Fitting a nanobody to a helical face of HPr

A surface that mixes greasy side chains with charges of both signs poses a chemical problem. A binder gains by covering the nonpolar parts, but any polar group it buries loses its water and needs a partner in return. The target here, the phosphocarrier protein HPr from Bacillaceae, presents such a surface on its helices and adjoining loops, and the binder is a nanobody of 116 residues. All structures and binding outcomes below are predictions, with no affinity measurements behind them.

The target sequence is MIKKQFIVNKETGFARPAILLVSLAHPFASDIFLECRGKRINLKHSPKSIMDIMDLEIKPGTEIYLKAIGADEVQAIEMIKDSLIKNDYVQ

The starting nanobody sequence is QVQLQESGGGLVQAGGSLRLSCVASGRLSSNYITVWFRQAPGKERKFVAAIEDESTYYAESVKGRFTISRDNAKNTVHLQMNSLKPEDTAVYYCHSVDTVLFEFYWGKGTQVTVSS

Co-folded model of the target and the binder:
């Protein structure tokens, strides 16, 4: 199990980061969760996952966590982390 | 509309090599992520490798044997697979995420079979 903390950068809502997270989680065997404000969202429940993330109303400065459990958990967290940073969605 | 097509699969003996290609038939934006994953019959899919710009990522089981690369001029991502093992046998799929347009594309898969 690997868990990483991030601070959100974007001011225009979280739709693009949510879509990116759900898309990147798909190829991995691991269960991958977004955690925010004590709520945990499974990123592999595709259409529902995006709606659930948007309902969190994540704003710049919000603290979020990514958690992965499974055989490829290290690769999952590393790739998703790098992509979030590269796209300036997190600090 | 972008479509992805995998090619380069086939039958090969253990220790051999194959080079897979994932070709996009439409216009992709200047930044997109391509992921290779594989699925054997009755098994869950497994991550193989990914590329975003110059950053590359590999499953532990393929590090040192597989190399992912991108040819932007041809909208093609390659997976060079060396030192193949029977456990590498699977259908290999590419998946691309266009991070400018937020569009997602899937290939139909290419079979790789590695015999002992």
């Amino acid at each position: 199990m690997i868990k990483k903390q991030f601070i959100v950068n974007k001011e225009t809502g979280f739709a693009r980061p949510a879509i990116l997270l759900v898309s990147l989680a798909h190829p991995f065997a691991s269960d991958i969760f977004l955690e925010c404000r004590g709520k945990r969202i499974n990123l592999k429940h595709s259409p529902k996952s995006i709606m659930d993330i948007m309902d969190l109303e994540i704003k710049p400065g919000t603290e979020i966590y990514l958690k992965a459990i499974g055989a490829d958990e290290v690769q999952a967290i590393e790739m998703i982390k790098d992509s979030l940073i590269k796209n300036d969605y997190v600090q | 509309q972008v479509q992805l097509q995998e090619s380069g699969g086939g039958l090969v003996q253990a220790g051999g090599s194959l080079r897979l290609s994932c070709v996009a038939s439409g216009r992709l934006s200047s930044n997109y992520i391509t992921v290779w994953f594989r699925q054997a019959p009755g098994k869950e899919r497994k991550f193989v490798a990914a590329i975003e710009d110059e950053s590359t990522y590999y499953a532990e089981s393929v590090k040192g044997r597989f190399t992912i690369s991108r040819d932007n001029a041809k909208n093609t991502v390659h997976l060079q697979m060396n030192s193949l093992k029977p456990e590498d046998t699977a259908v290999y799929y590419c998946h691309s995420v266009d991070t400018v347009l937020f569009e997602f594309y899937w290939g139909k898969g290419t079979q790789v079979t590695v015999s002992s």

Residues are numbered sequentially along each chain, not by an antibody scheme. In the starting model, the nanobody's CDR2 lies against the target helix bearing Glu78, Met79, Asp82 and Lys86. CDR3 meets target Arg16, Ile19 and Ser23, while CDR1 and the framework cover the stretch from Leu24 to Ala29. Every mutation is made in the nanobody, and each mutant is compared with the reference, the best design up to that point.

With Phe104Tyr in place, the nanobody is predicted to bind less well. Phe104, in CDR3, rests against target Ser23. The mutant cannot be placed on the target with confidence, so its contacts are unknown. One possibility is that the site has no room or partner for the added hydroxyl.

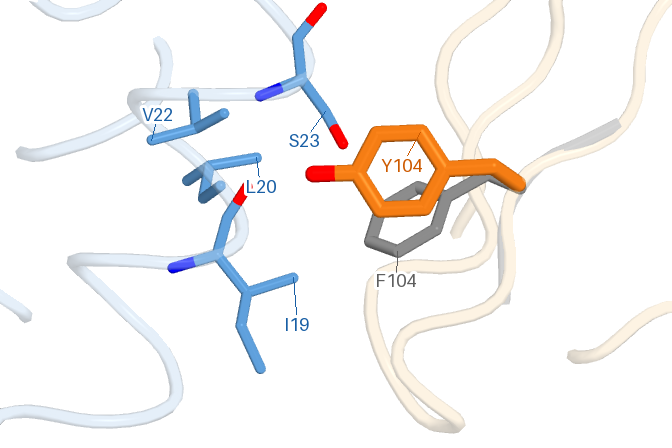
Phe104Tyr laid onto the earlier pose near target Ile19, Leu20, Val22 and Ser23, with the old side chain gray, the new one orange and target residues blue. In every panel, a dashed line is a polar contact in that particular model; the discussion ignores those that don't recur across predictions.

Asn31Leu seems not to matter for predicted binding. Asn31, in CDR1, only grazes target Lys86 and Asn87, and leucine makes no lasting contact. Target Lys86 exchanges its salt bridge with nanobody Asp53 for a hydrogen bond with Ser55, to no evident net effect. The starting design remains the reference.

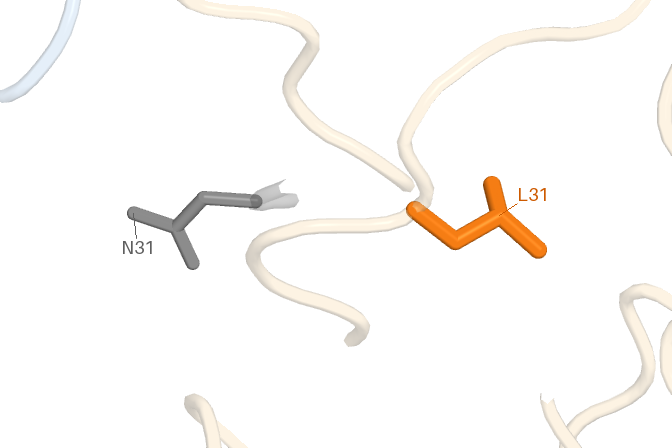
Asn31Leu, with the old binder laid onto the new pose and no target residue near enough to be drawn.

Ser55Lys improves predicted engagement of the target. Serine at this CDR2 position has no stable contact, whereas lysine reaches target Asp82, lies against it and forms a salt bridge. Elsewhere, nanobody Val35 takes over from Ala50 against target Met79, and Glu52 and Val97 lose interactions with target Ser83 and Ser23, respectively. The new charge pair probably outweighs these losses. This mutant becomes the reference.

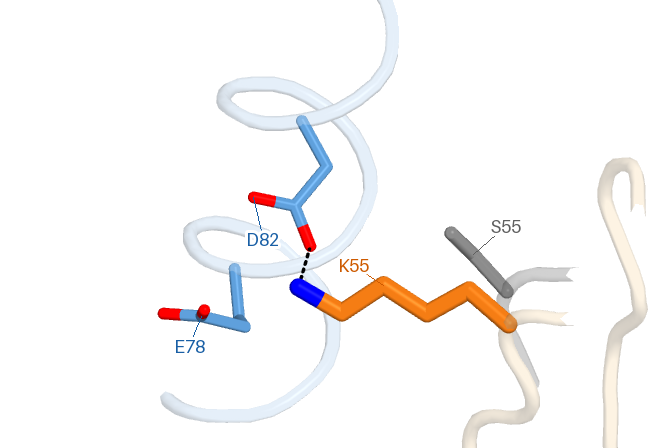
Ser55Lys beside target Glu78 and Asp82.

Once Phe102Gln is made, the nanobody is expected to grip more loosely. In the reference, this CDR3 ring lies against target Arg16 and Tyr89. Glutamine keeps Arg16 and touches Ile19 instead of Tyr89, while nanobody Phe104 loses Ile19 and Val97 regains Ser23. These exchanges do not clearly explain the decline.

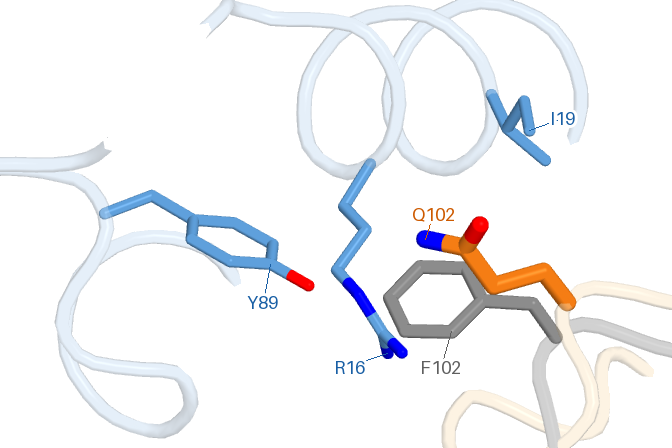
Phe102Gln with target Arg16, Ile19 and Tyr89.

Carrying Tyr57Met, the modelled complex appears far less stable. Tyr57, in CDR2, spreads over target Glu78, Met79 and Asp82 and hydrogen-bonds to Asp82. No reliable pose emerges for the mutant. Methionine is hydrophobic, but it has neither a flat ring nor a side-chain hydrogen-bond donor, and either lack could matter.

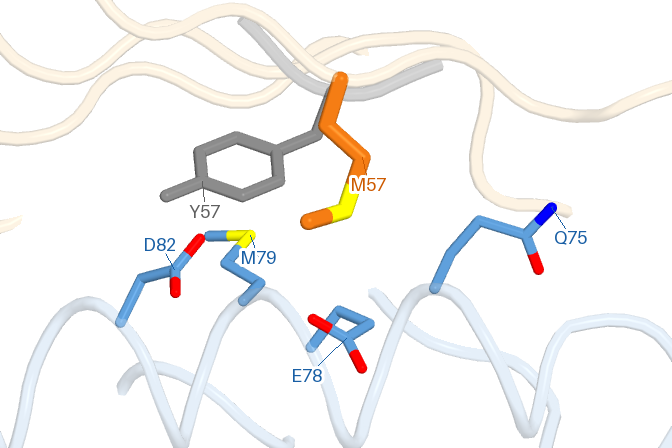
Tyr57Met with target Gln75, Glu78, Met79 and Asp82.

Phe102Ser has no appreciable effect on predicted binding and is not adopted. Like glutamine, serine touches target Arg16 and Ile19 in place of Arg16 and Tyr89, and nanobody Val97 again meets Ser23. Here Phe104 keeps its contact with Ile19, which may help. An aromatic ring at 102 is apparently dispensable in this reference.

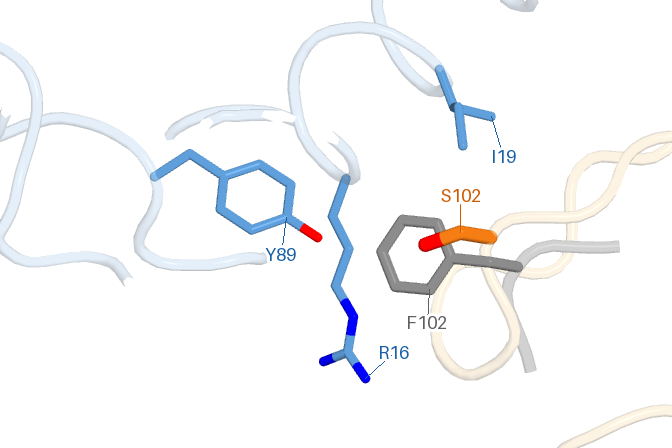
Phe102Ser with target Arg16, Ile19 and Tyr89.

With Asp53Thr in place, the model suggests better binding. Asp53, in CDR2, forms a salt bridge with target Lys86, and threonine replaces this with a hydrogen bond, while nanobody Glu52 slips away from Ser83. An exposed salt bridge often earns little, and this helix also carries the acidic Glu78 and Asp82, so shedding a negative charge may be worth more than the lost pair. The reference is now Ser55Lys + Asp53Thr.

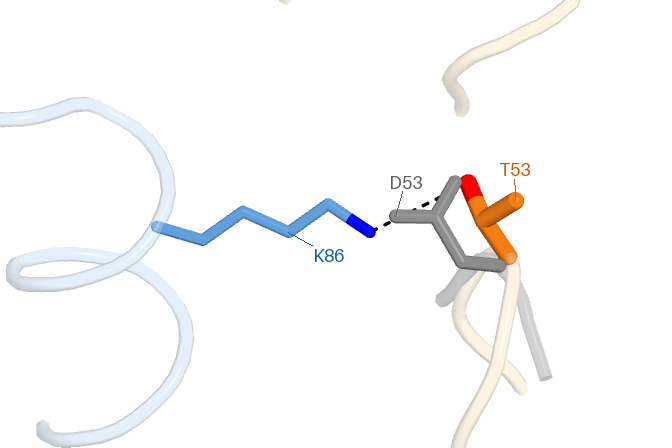
Asp53Thr beside target Lys86.

Lys55Arg seems to hurt binding in the prediction. In the current reference, Lys55 forms salt bridges with both Glu78 and Asp82 of the target. Arginine retains only Asp82. The charge is unchanged, so the likely difference is geometry: lysine's compact amino group may sit between the carboxylates more readily than a broad guanidinium group.

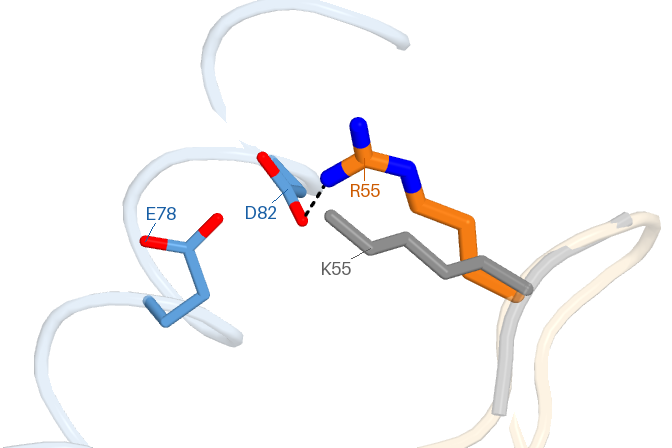
Lys55Arg beside target Glu78 and Asp82.

Predicted engagement is greatly reduced by Tyr57Arg. The mutant has no dependable pose to set against tyrosine's contacts with target Glu78, Met79 and Asp82. A positive charge might seem suited to these acids, but nanobody Lys55 already pairs with them, and a flexible arginine probably cannot cover Met79 as a ring does.

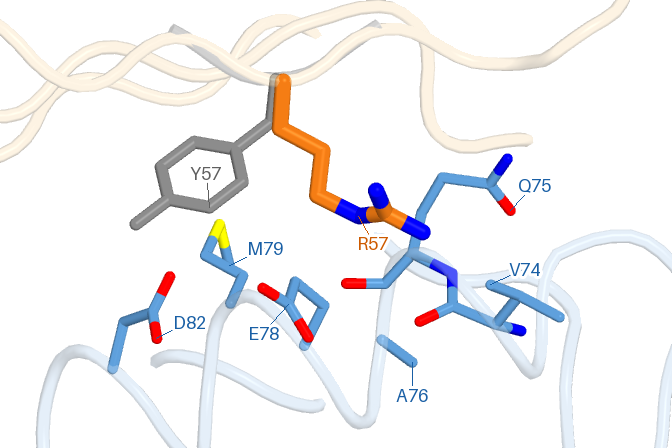
Tyr57Arg laid onto the earlier pose, with target residues including Glu78, Met79 and Asp82.

Once Tyr57His is made, the nanobody is expected to grip about as tightly as the reference. Histidine preserves the contacts with target Glu78, Met79 and Asp82, including the hydrogen bond, which suggests that the site wants a flat ring bearing a donor. Around it, gains and losses seem to cancel: nanobody Phe47 and Ala50 reach Met79 and Asn31 bonds to Asn87, while Phe47 leaves Asp72, Thr53 loses its bond to Lys86, and Lys55 loses Glu78. Tyrosine is retained.

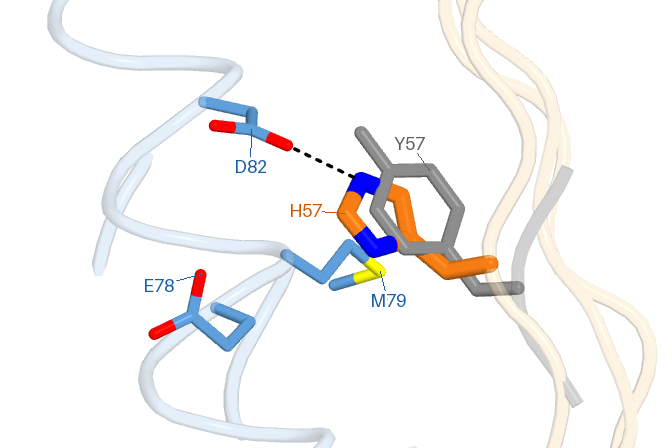
Tyr57His with target Glu78, Met79 and Asp82.

The predicted complex is less stable with Val35Trp. Val35, in CDR1, sits against target Pro27 and Met79. Tryptophan also reaches Ser23 and Leu24, but the pose shifts. Nanobody Ile33 leaves Leu24, and Arg45 trades its hydrogen bonds with His26 for a bond to the Pro27 backbone. New framework contacts with target Phe28 and Gln75 do not make up the difference. The large ring probably displaces neighbors that already fit.

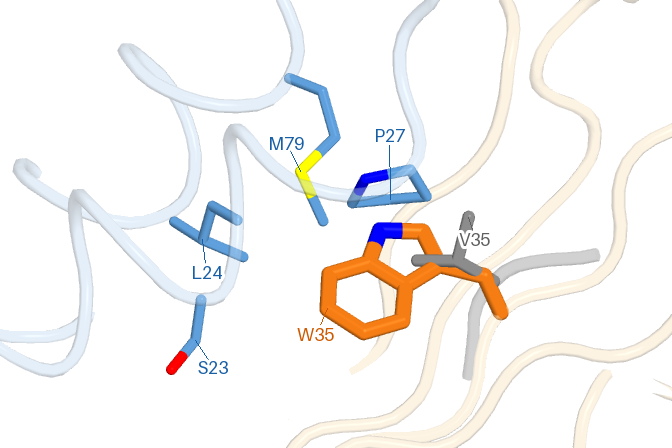
Val35Trp with target Ser23, Leu24, Pro27 and Met79.

When introduced, Ala50Asp severely impairs predicted binding. Ala50, in CDR2, only brushes target Met79, and the mutant yields no trustworthy pose. Aspartate would presumably put a charge beside a nonpolar side chain, with little water and no partner. Even a residue that makes little contact can be constrained by its surroundings.

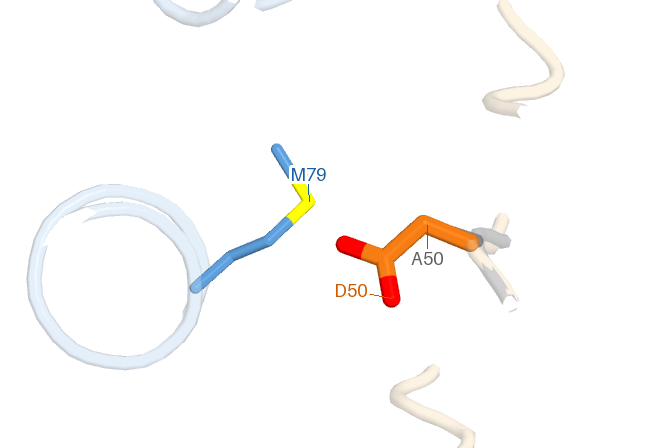
Ala50Asp laid onto the earlier pose near target Met79.

With Phe104Ala in place, the nanobody is predicted to bind far worse. The ring covers target Ile19 and Ser23, whereas alanine scarcely reaches Ser23. Nanobody His95 and Val97 pick up contacts with Pro27 and Ser23, respectively, but hydrogen bonds are lost from His95 to Ser23, from Thr99 to Asn87, and between the backbones of Phe47 and Pro27. Taken with the tyrosine mutant, this suggests a need for ring-sized bulk without a polar tip.

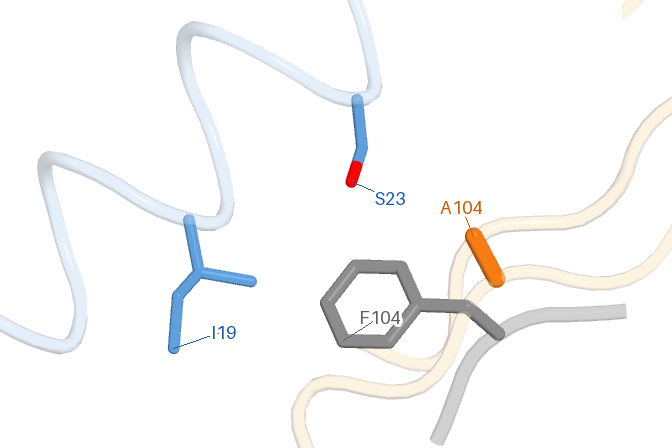
Phe104Ala with target Ile19 and Ser23.

Tyr57Thr seems to hurt predicted binding badly, and its placement on the target is uncertain. Threonine has a hydroxyl, but is probably too short to span target Glu78, Met79 and Asp82 as tyrosine does. Of the replacements tried here, only the aromatic histidine holds its own.

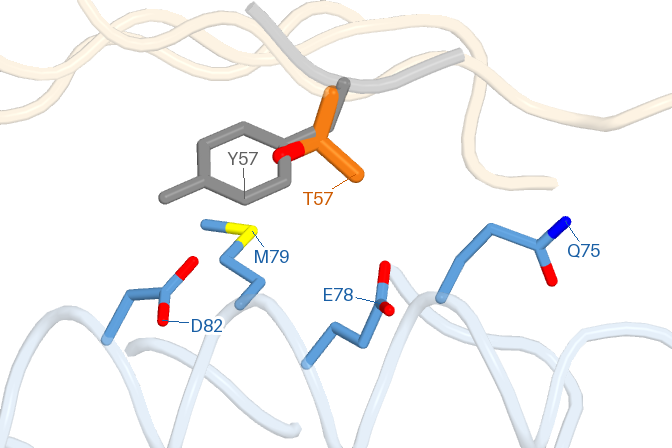
Tyr57Thr with target Gln75, Glu78, Met79 and Asp82.

Glu52Gln brings a large improvement in predicted engagement. In the reference, this CDR2 glutamate merely leans on target Lys86. Glutamine keeps that contact, settles against Ser83 and hydrogen-bonds to it. The side chains are nearly the same shape, but the amide can donate hydrogen bonds, costs less to remove from water and should not be repelled by target Asp82. The mutation joins Lys55 and Thr53 in the reference.

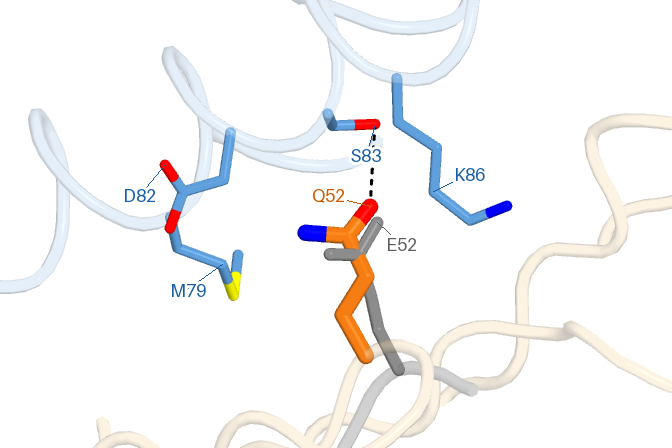
Glu52Gln with target Met79, Asp82, Ser83 and Lys86.

Once Asn31Pro is made, the expected grip is about the same, and the reference stands. Both residues make only glancing contact with target Lys86. As with leucine earlier, the side chain at this position appears to contribute little.

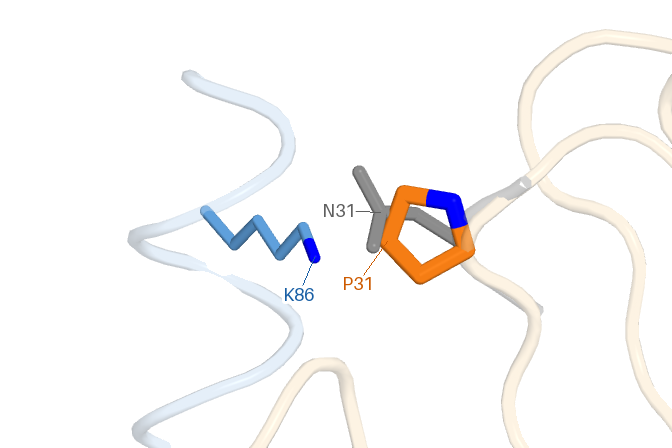
Asn31Pro near target Lys86.

Carrying Phe102Leu, the modelled complex appears much less stable. Leucine touches target Arg16 and Ile19, just as phenylalanine now does, and the backbone of nanobody Val100 gains a hydrogen bond to Arg16. However, Thr99 no longer nestles against target Leu20 and Asn87, and Phe47 loses its backbone bond to Pro27. The cost may lie in these indirect changes, since the local contacts do not explain it.

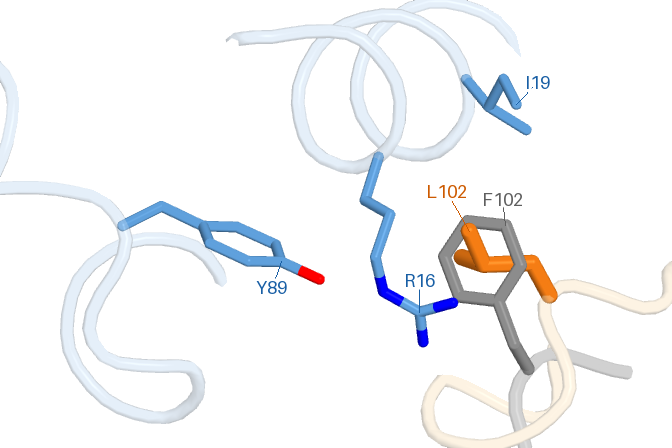
Phe102Leu with target Arg16, Ile19 and Tyr89.

Phe102Tyr impairs binding in the model. Tyrosine stays against target Arg16 but loses Ile19. That loss may contribute, though glutamine and leucine both touch Ile19 and also fare poorly. With serine tolerated in an earlier reference, no simple rule of size or polarity describes this position.

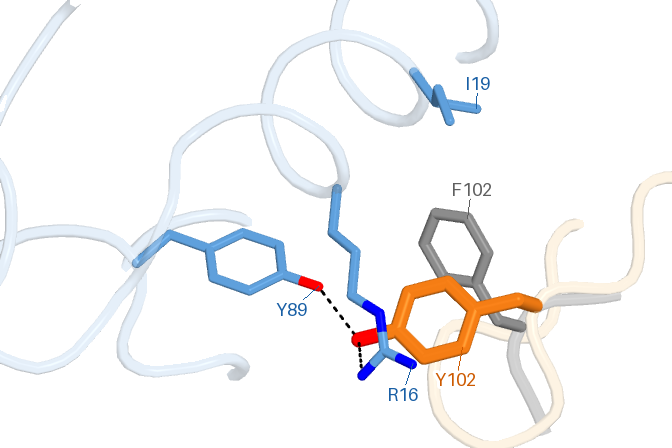
Phe102Tyr with target Arg16, Ile19 and Tyr89.

With Thr53Leu in place, predicted binding is much the same. Threonine by now only skims target Lys86, and leucine lies more fully against it without benefit. This fits the idea that the earlier gain came from removing aspartate more than from anything particular to threonine, which is retained.

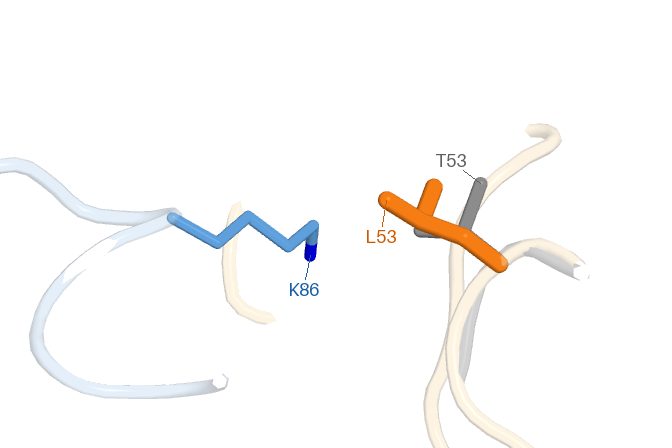
Thr53Leu beside target Lys86.

The best design is Glu52Gln + Asp53Thr + Ser55Lys, with all its mutations in CDR2. Its modelled interface is confident, and it is predicted to bind far better than the starting nanobody.

The final sequence is QVQLQESGGGLVQAGGSLRLSCVASGRLSSNYITVWFRQAPGKERKFVAAIQTEKTYYAESVKGRFTISRDNAKNTVHLQMNSLKPEDTAVYYCHSVDTVLFEFYWGKGTQVTVSS

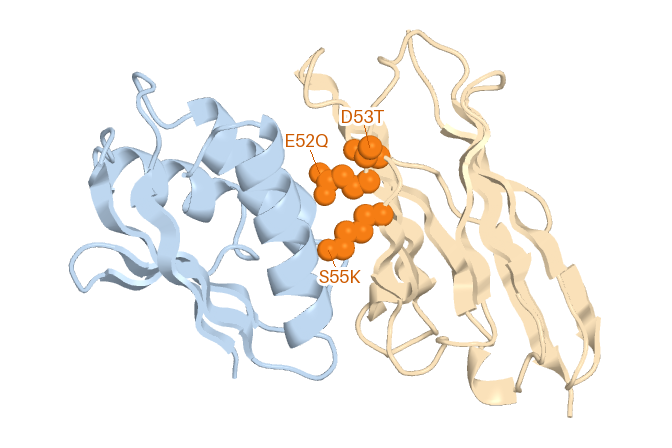
The final complex, with the target pale blue, the nanobody pale orange and the side chains that differ from the start as orange spheres.

Facing the target helix from Glu78 to Lys86, the predictions favor a CDR2 with less negative charge: a neutral amide at 52 to bond with Ser83, an uncharged residue at 53, and lysine rather than arginine at 55 to pair with Glu78 and Asp82. Position 57 calls for a ring that covers Met79 and donates a hydrogen bond to Asp82, either tyrosine or histidine. In CDR3, phenylalanine is preferred at 104, over target Ile19 and Ser23, and no replacement tried improves on phenylalanine at 102. Framework residues Phe37, Arg45, Phe47 and Trp106 hold target His26 to Phe28 in the model, though they were not varied.

Nanobody position 31 appears permissive. The predictions argue against tryptophan's bulk at 35, aspartate's charge at 50 beside target Met79, a nonaromatic residue at 57, and either shrinking the ring at 104 or adding a hydroxyl to it.